The binder covered a patch of helix, strand and loop on its target, a DUF1990 domain-containing protein from Actinomycetota. The patch mixed exposed prolines and histidines with charged side chains, and offered a stretch of backbone for pairing with the third strand of the 75-residue minibinder.

Target sequence: MMHAVESEERTDAPRPVVETSVEGGRRLASAYWREVERTTRGLVRVRHAPEGPALRALGTSLIKFGPPHIQAAEHRVSCRYPIEGGLLARRPGGSITFAQDGSVLISSISGFHPRLATLPVLYAHVQARIHAVVSRRYFARLVREGAT

Starting binder: MSLREEFFRLFRRYRRRGLGLRETLDRMAREFRRRGVDAQWNYDPRERRYYFIIKRRGEPEYMYYYLDEDDDYDA

The predicted pose of the binder on its target:
């Protein structure tokens, strides 16, 4: 089935890492974008704009996101970014979401439409692995240092 | 018209008048509040970014817009 990609990473933290508030949701997401830059050793940068963040490499936008939507409830906060385009997306659609449900940390991609890669091996590795690797490192840093 | 469309419409309007970024955000927040939308902005000095937050009353989701301090939004 080639319609959409679903991917979810989760981990149990010893305690909640952000408050269940709009600011907590913002901090949760900001930590992920910083981890993208760290994990890729600066080869992928995150450009922030009111239209949403974009993952940039080699003078091009790999993935473009829209502005985030944050929900905060008594025991859960989430920050969802719609996926709107970029070189690695066949078309707009889907989202990436960062959530804390109690003390469970979640990073998920839903409904993403990848472009078939005819790109260099670096692009293929980044496309194929970035969510899982970045999410595992992001969770580890959140548990160790909290969201900043 | 969606809140996202309204955000960009007002933002472009005030910026075309030559208003500074903080004054633009202040006027936008007042206009959204006049229309019954919860709106506020803050500045994060670590990231050197403003963020503008809006939410319809009675709805659970906040929408959130980053604006880099140094970007030229007139282009």
């Amino acid at each position: 089935m080639m319609h959409a990609v679903e991917s979810e990473e989760r981990t149990d933290a010893p305690r909640p890492v952000v408050e269940t508030s709009v600011e907590g949701g913002r901090r949760l997401a900001s930590a992920y974008w910083r981890e993208v830059e760290r994990t890729t050793r600066g080869l992928v940068r995150v450009r922030h704009a009111p239209e949403g963040p974009a993952l940039r490499a080699l003078g091009t936008s790999l993935i473009k996101f829209g502005p985030p939507h944050i929900q905060a409830a008594e025991h859960r906060v989430s920050c969802r970014y719609p996926i709107e385009g970029g070189l690695l997306a066949r078309r707009p659609g889907g989202s990436i979401t960062f959530a804390q449900d109690g003390s469970v940390l979640i990073s998920s991609i839903s409904g993403f439409h990848p472009r078939l890669a005819t790109l260099p091996v670096l692009y293929a590795h980044v496309q194929a692995r970035i969510h899982a690797v970045v999410s595992r490192r992001y969770f580890a840093r959140l548990v160790r240092e909290g969201a900043t | 018209m969606s809140l996202r469309e309204e955000f960009f419409r007002l933002f472009r309007r005030y910026r075309r008048r030559g208003l500074g970024l903080r004054e633009t955000l202040d006027r936008m927040a007042r206009e959204f509040r006049r229309r019954g939308v919860d709106a506020q902005w803050n500045y994060d000095p670590r990231e050197r970014r403003y963020y503008f937050i809006i939410k319809r009353r009675g709805e659970p989701e906040y929408m959130y817009y980053y604006l880099d301090e140094d970007d030229d939004y007139d282009a």

All structures and outcomes here came from computation and remain unverified by experiment. Each trial made one mutation in the working design, the best binder up to that point.

## Trial 1: position 62

Tyrosine 62 to valine: predicted binding deteriorated versus the working design. In the binder's third strand, Tyr62 had rested on target Val22 and paired its backbone with target Ile70. The variant could not be placed reliably. Valine suits strands, but may have been too short to cover this hydrophobic spot.

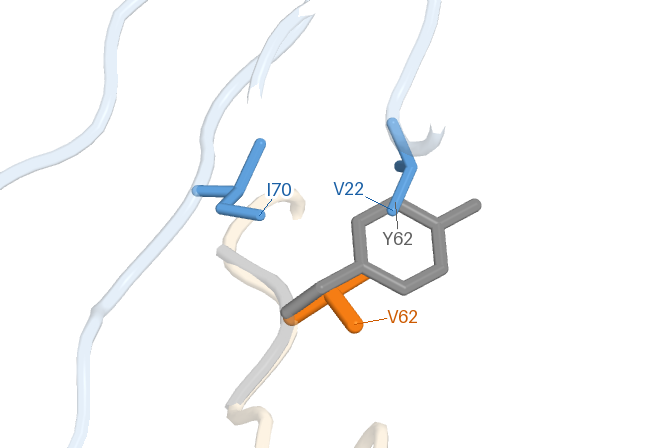
Tyrosine 62 to valine near target Val22 and Ile70, with the old side chain gray, the new one orange and target residues blue. Each close-up shows one of several predicted models, with close polar atoms joined by dashes; the text goes by what most predictions agree on, which may be fewer bonds.

## Trial 2: position 4

With arginine 4 to glutamate, the binder was predicted to grip the target less well. Arg4, in the first helix, had lain against target Pro67 and formed a salt bridge with target Glu84. No dependable binding arrangement emerged, plausibly because reversing the charge turned that attraction into repulsion.

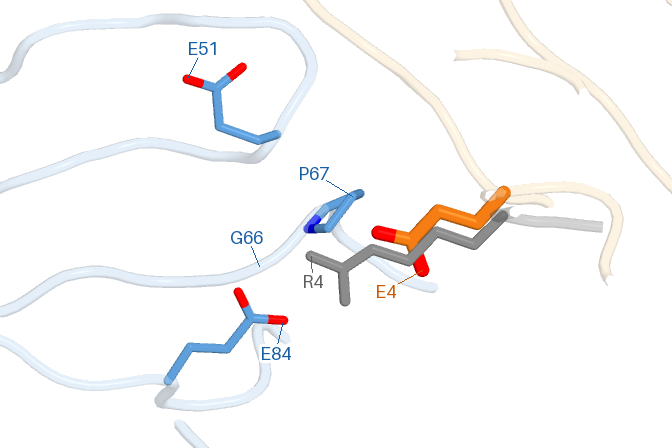
Arginine 4 to glutamate, with target Glu51, Gly66, Pro67 and Glu84.

## Trial 3: position 62

Tyrosine 62 to methionine on the binder sent predicted binding sharply down, and left its position on the target uncertain. Methionine is longer than valine and still hydrophobic, so the two results suggested that the site beside target Val22 preferred something specific to tyrosine, perhaps its broad, rigid ring.

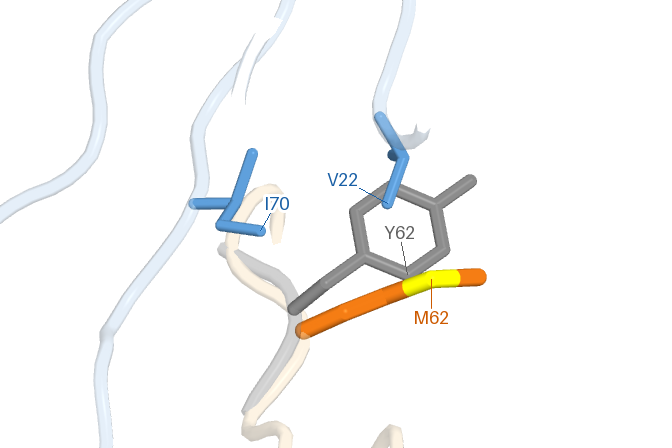
Tyrosine 62 to methionine, with target Val22 and Ile70.

## Trial 4: position 67

Leucine 67 to lysine: modelled binding deteriorated greatly. Leu67, in the binder's third strand, had sat against target Pro50, and the variant had no trustworthy placement. A proline ring offers a nonpolar surface, probably a poor partner for a side chain whose tip needs water.

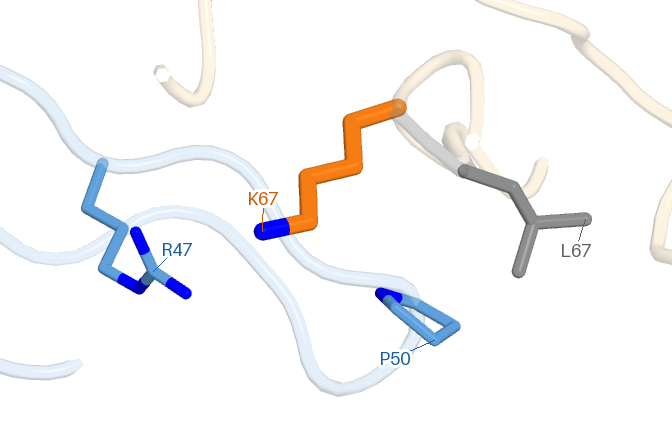
Leucine 67 to lysine, laid onto the earlier design's pose, with target Arg47 and Pro50.

## Trial 5: position 8

With phenylalanine 8 to tyrosine, the binder's predicted grip was far weaker. Phe8 had reached from the first helix to target Pro50 and Glu51. Adding just a hydroxyl left the complex poorly defined, hinting at little room for extra size or polarity.

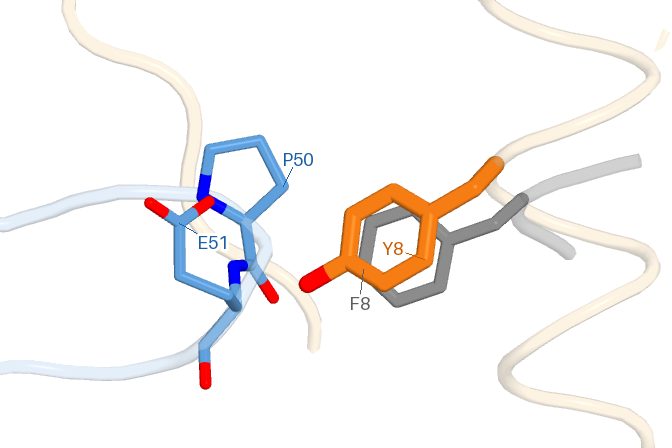
Phenylalanine 8 to tyrosine, with target Pro50 and Glu51.

## Trial 6: position 8

Phenylalanine 8 to arginine on the binder brought predicted binding far down. Arginine could in principle pair with target Glu51, but no convincing complex appeared. Nonpolar contact with target Pro50 seemed to matter more than a complementary charge.

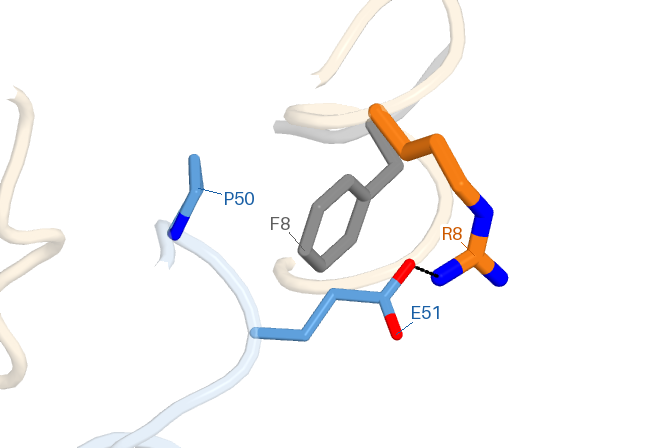
Phenylalanine 8 to arginine, with target Pro50 and Glu51.

## Trial 7: position 51

Tyrosine 51 to methionine: computed binding deteriorated severely. From the binder's second strand, Tyr51 had hydrogen-bonded to Glu23 and leaned on Arg26 in the target's helix. The variant's placement was unresolved. Methionine lacks both the hydroxyl and the aromatic face, and either loss could have been responsible.

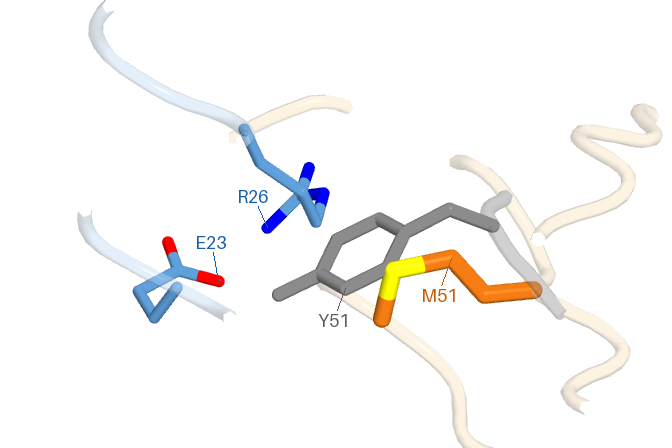
Tyrosine 51 to methionine, with target Glu23 and Arg26.

## Trial 8: position 63

With methionine 63 to glutamine, the binder was predicted to grip better, and this became the working design. Both side chains lay against target His69 from the third strand, and a polar amide may have suited that histidine better.

Elsewhere, binder Tyr51 switched its hydrogen bond from target Glu23 to Arg26, and binder Tyr65 left target Pro50. Binder Arg46 also lost a like-charge encounter with target Arg34, which may have helped.

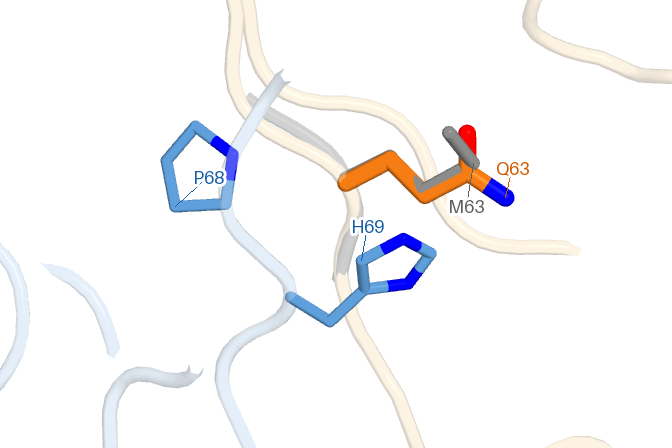
Methionine 63 to glutamine, with target Pro68 and His69.

## Trial 9: position 49

Arginine 49 to phenylalanine on the binder moved predicted binding up, and the mutation was kept. In the second strand, Arg49 had touched target His48, whereas Phe49 lay against target Arg26. Removing a positive charge near that arginine was a plausible benefit.

Binder Tyr66 gained contact with target Ala49. The improvement came although binder Phe7 left target Pro50, and target Arg26 lost its salt bridge to binder Glu47 and its hydrogen bond to binder Tyr51.

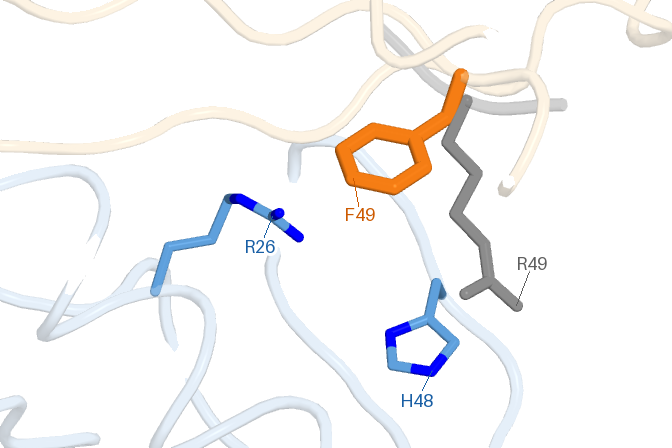
Arginine 49 to phenylalanine, with target Arg26 and His48.

## Trial 10: position 62

Tyrosine 62 to valine, now alongside Gln63 and Phe49: predicted binding deteriorated steeply. This time Val62 retained both the contact with target Val22 and the backbone pairing with target Ile70. The contacts therefore did not explain the drop, though it again fitted a preference for tyrosine's ring.

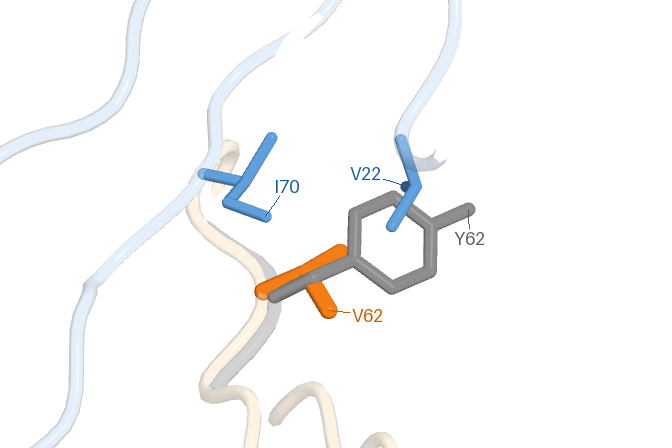
Tyrosine 62 to valine, with target Val22 and Ile70.

## Trial 11: position 61

With glutamate 61 to arginine, the binder was expected to grip far worse. Glu61, in a binder loop, had touched target His69 and Gln71, hydrogen-bonded to that histidine and formed a salt bridge with target Arg80. The variant found no reliable seat, probably because it set a positive charge opposite Arg80.

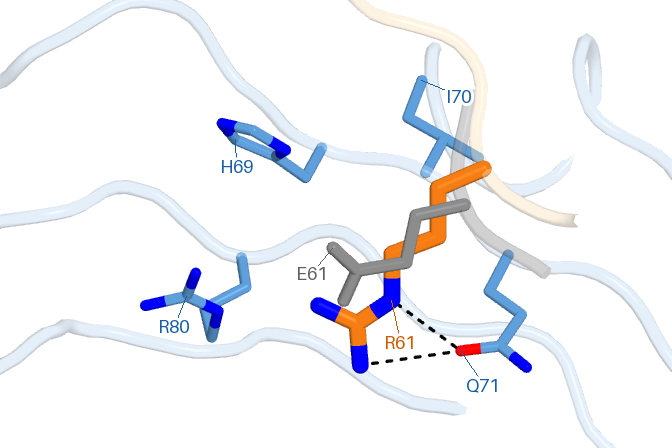
Glutamate 61 to arginine, with target His69, Ile70, Gln71 and Arg80.

## Trial 12: position 8

Phenylalanine 8 to tryptophan on the binder pushed modelled binding far down. Trp8 still touched target Pro50 and Glu51, so the contacts gave no clear reason. Together with the tyrosine result, it suggested that larger aromatic side chains fitted poorly.

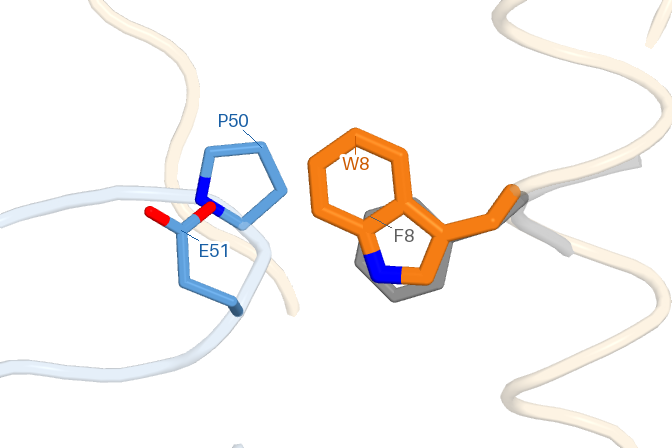
Phenylalanine 8 to tryptophan, with target Pro50 and Glu51.

## Trial 13: position 64

Tyrosine 64 to methionine: predicted binding improved, and the mutation joined the working design. Met64, in the binder's third strand, preserved the contacts with target Arg26, Pro68 and Ile70, as well as the backbone pairing with Pro68.

Its slimmer, flexible side chain may have let its neighbours settle. Binder Tyr62 reached target Ile70 and binder Tyr65 returned to target Pro50, while binder Phe49 shifted from target Arg26 to His48 and binder Tyr66 left target Ala49.

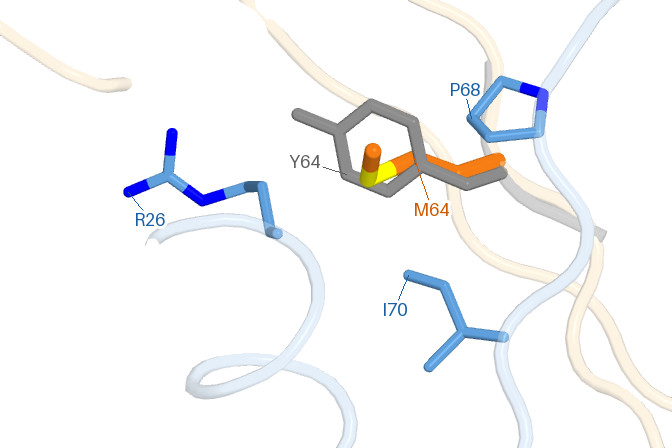
Tyrosine 64 to methionine, with target Arg26, Pro68 and Ile70.

## Trial 14: position 8

With phenylalanine 8 to alanine, the binder's computed grip was weaker. Ala8 made no lasting contact with the target, its methyl group apparently too short to reach Pro50 and Glu51. Still, the penalty was milder than tryptophan's had been in an earlier design.

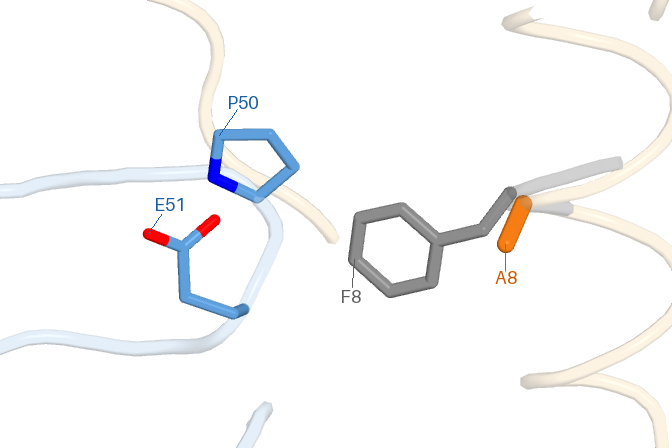
Phenylalanine 8 to alanine, with target Pro50 and Glu51.

## Trial 15: position 67

Leucine 67 to serine on the binder took predicted binding far down, with no credible placement on the target. A small, neutral polar residue thus fared poorly, as the long, charged lysine had. The likely common cause was the loss of leucine's hydrophobic cover over target Pro50.

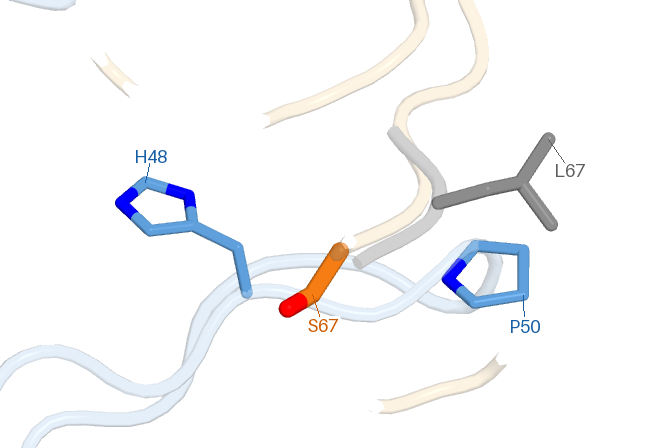
Leucine 67 to serine, laid onto the earlier design's pose, with target His48 and Pro50.

## Trial 16: position 49

Phenylalanine 49 to glutamine: predicted binding held about steady, and Phe49 was retained. Gln49 also rested on target His48, although binder Met64 lost its packing against target Pro68, and binder Tyr66 lost its contact with target His48 and a hydrogen bond to target Ser30. Glutamine's adequacy suggested that the earlier gain here came from removing arginine more than from adding a ring.

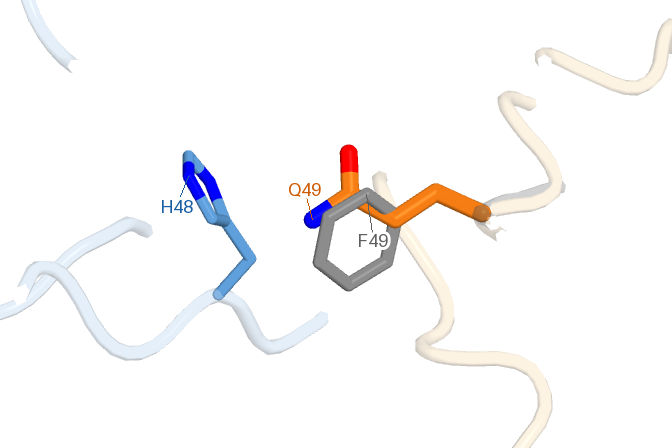
Phenylalanine 49 to glutamine, with target His48.

## Trial 17: position 8

With phenylalanine 8 to lysine, the binder was predicted to grip worse. Lys8 gave up the contacts with target Pro50 and Glu51 and formed no persistent replacement. As with arginine, a positive charge near Glu51 apparently could not make up for the missing phenyl ring.

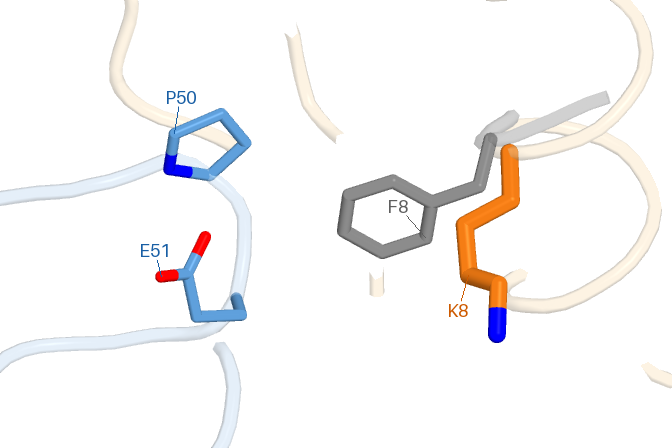
Phenylalanine 8 to lysine, with target Pro50 and Glu51.

## The final design

The best design carried methionine 63 to glutamine, arginine 49 to phenylalanine and tyrosine 64 to methionine. It was predicted to bind far better than the starting binder, with a confidently modelled interface.

Final binder: MSLREEFFRLFRRYRRRGLGLRETLDRMAREFRRRGVDAQWNYDPRERFYYFIIKRRGEPEYQMYYLDEDDDYDA

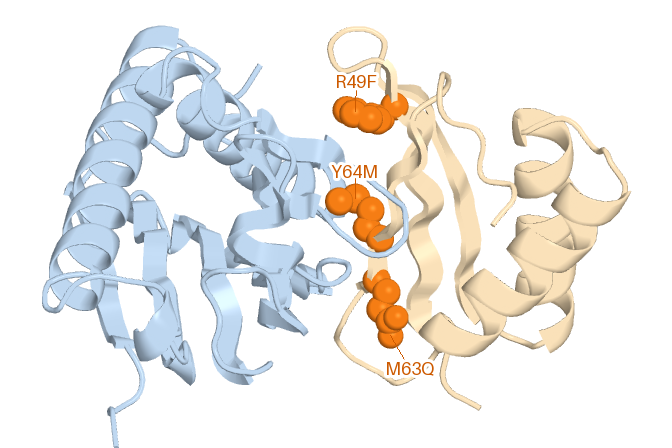
The whole final complex, with the target pale blue, the binder pale orange and the side chains that differ from the start as orange spheres.

## What the target wanted

The predictions favored a binder strand paired through positions 62 and 64 with the backbone of target Ile70 and Pro68. Along it, they preferred tyrosine at 62 over valine or methionine, glutamine at 63 beside target His69, and methionine at 64 over tyrosine.

Around target Pro50, they favored closely fitted nonpolar side chains, with leucine at binder position 67 and phenylalanine at 8. Polar replacements at 67 were disfavored, as were smaller, larger or positively charged ones at 8.

Toward the target's Glu23 and Arg26, they favored keeping binder Tyr51, and nearby at 49 a neutral residue, either phenylalanine or glutamine, in place of arginine. Finally, they favored binder Arg4 opposite target Glu84 and binder Glu61 opposite target Arg80, and argued against reversing either charge.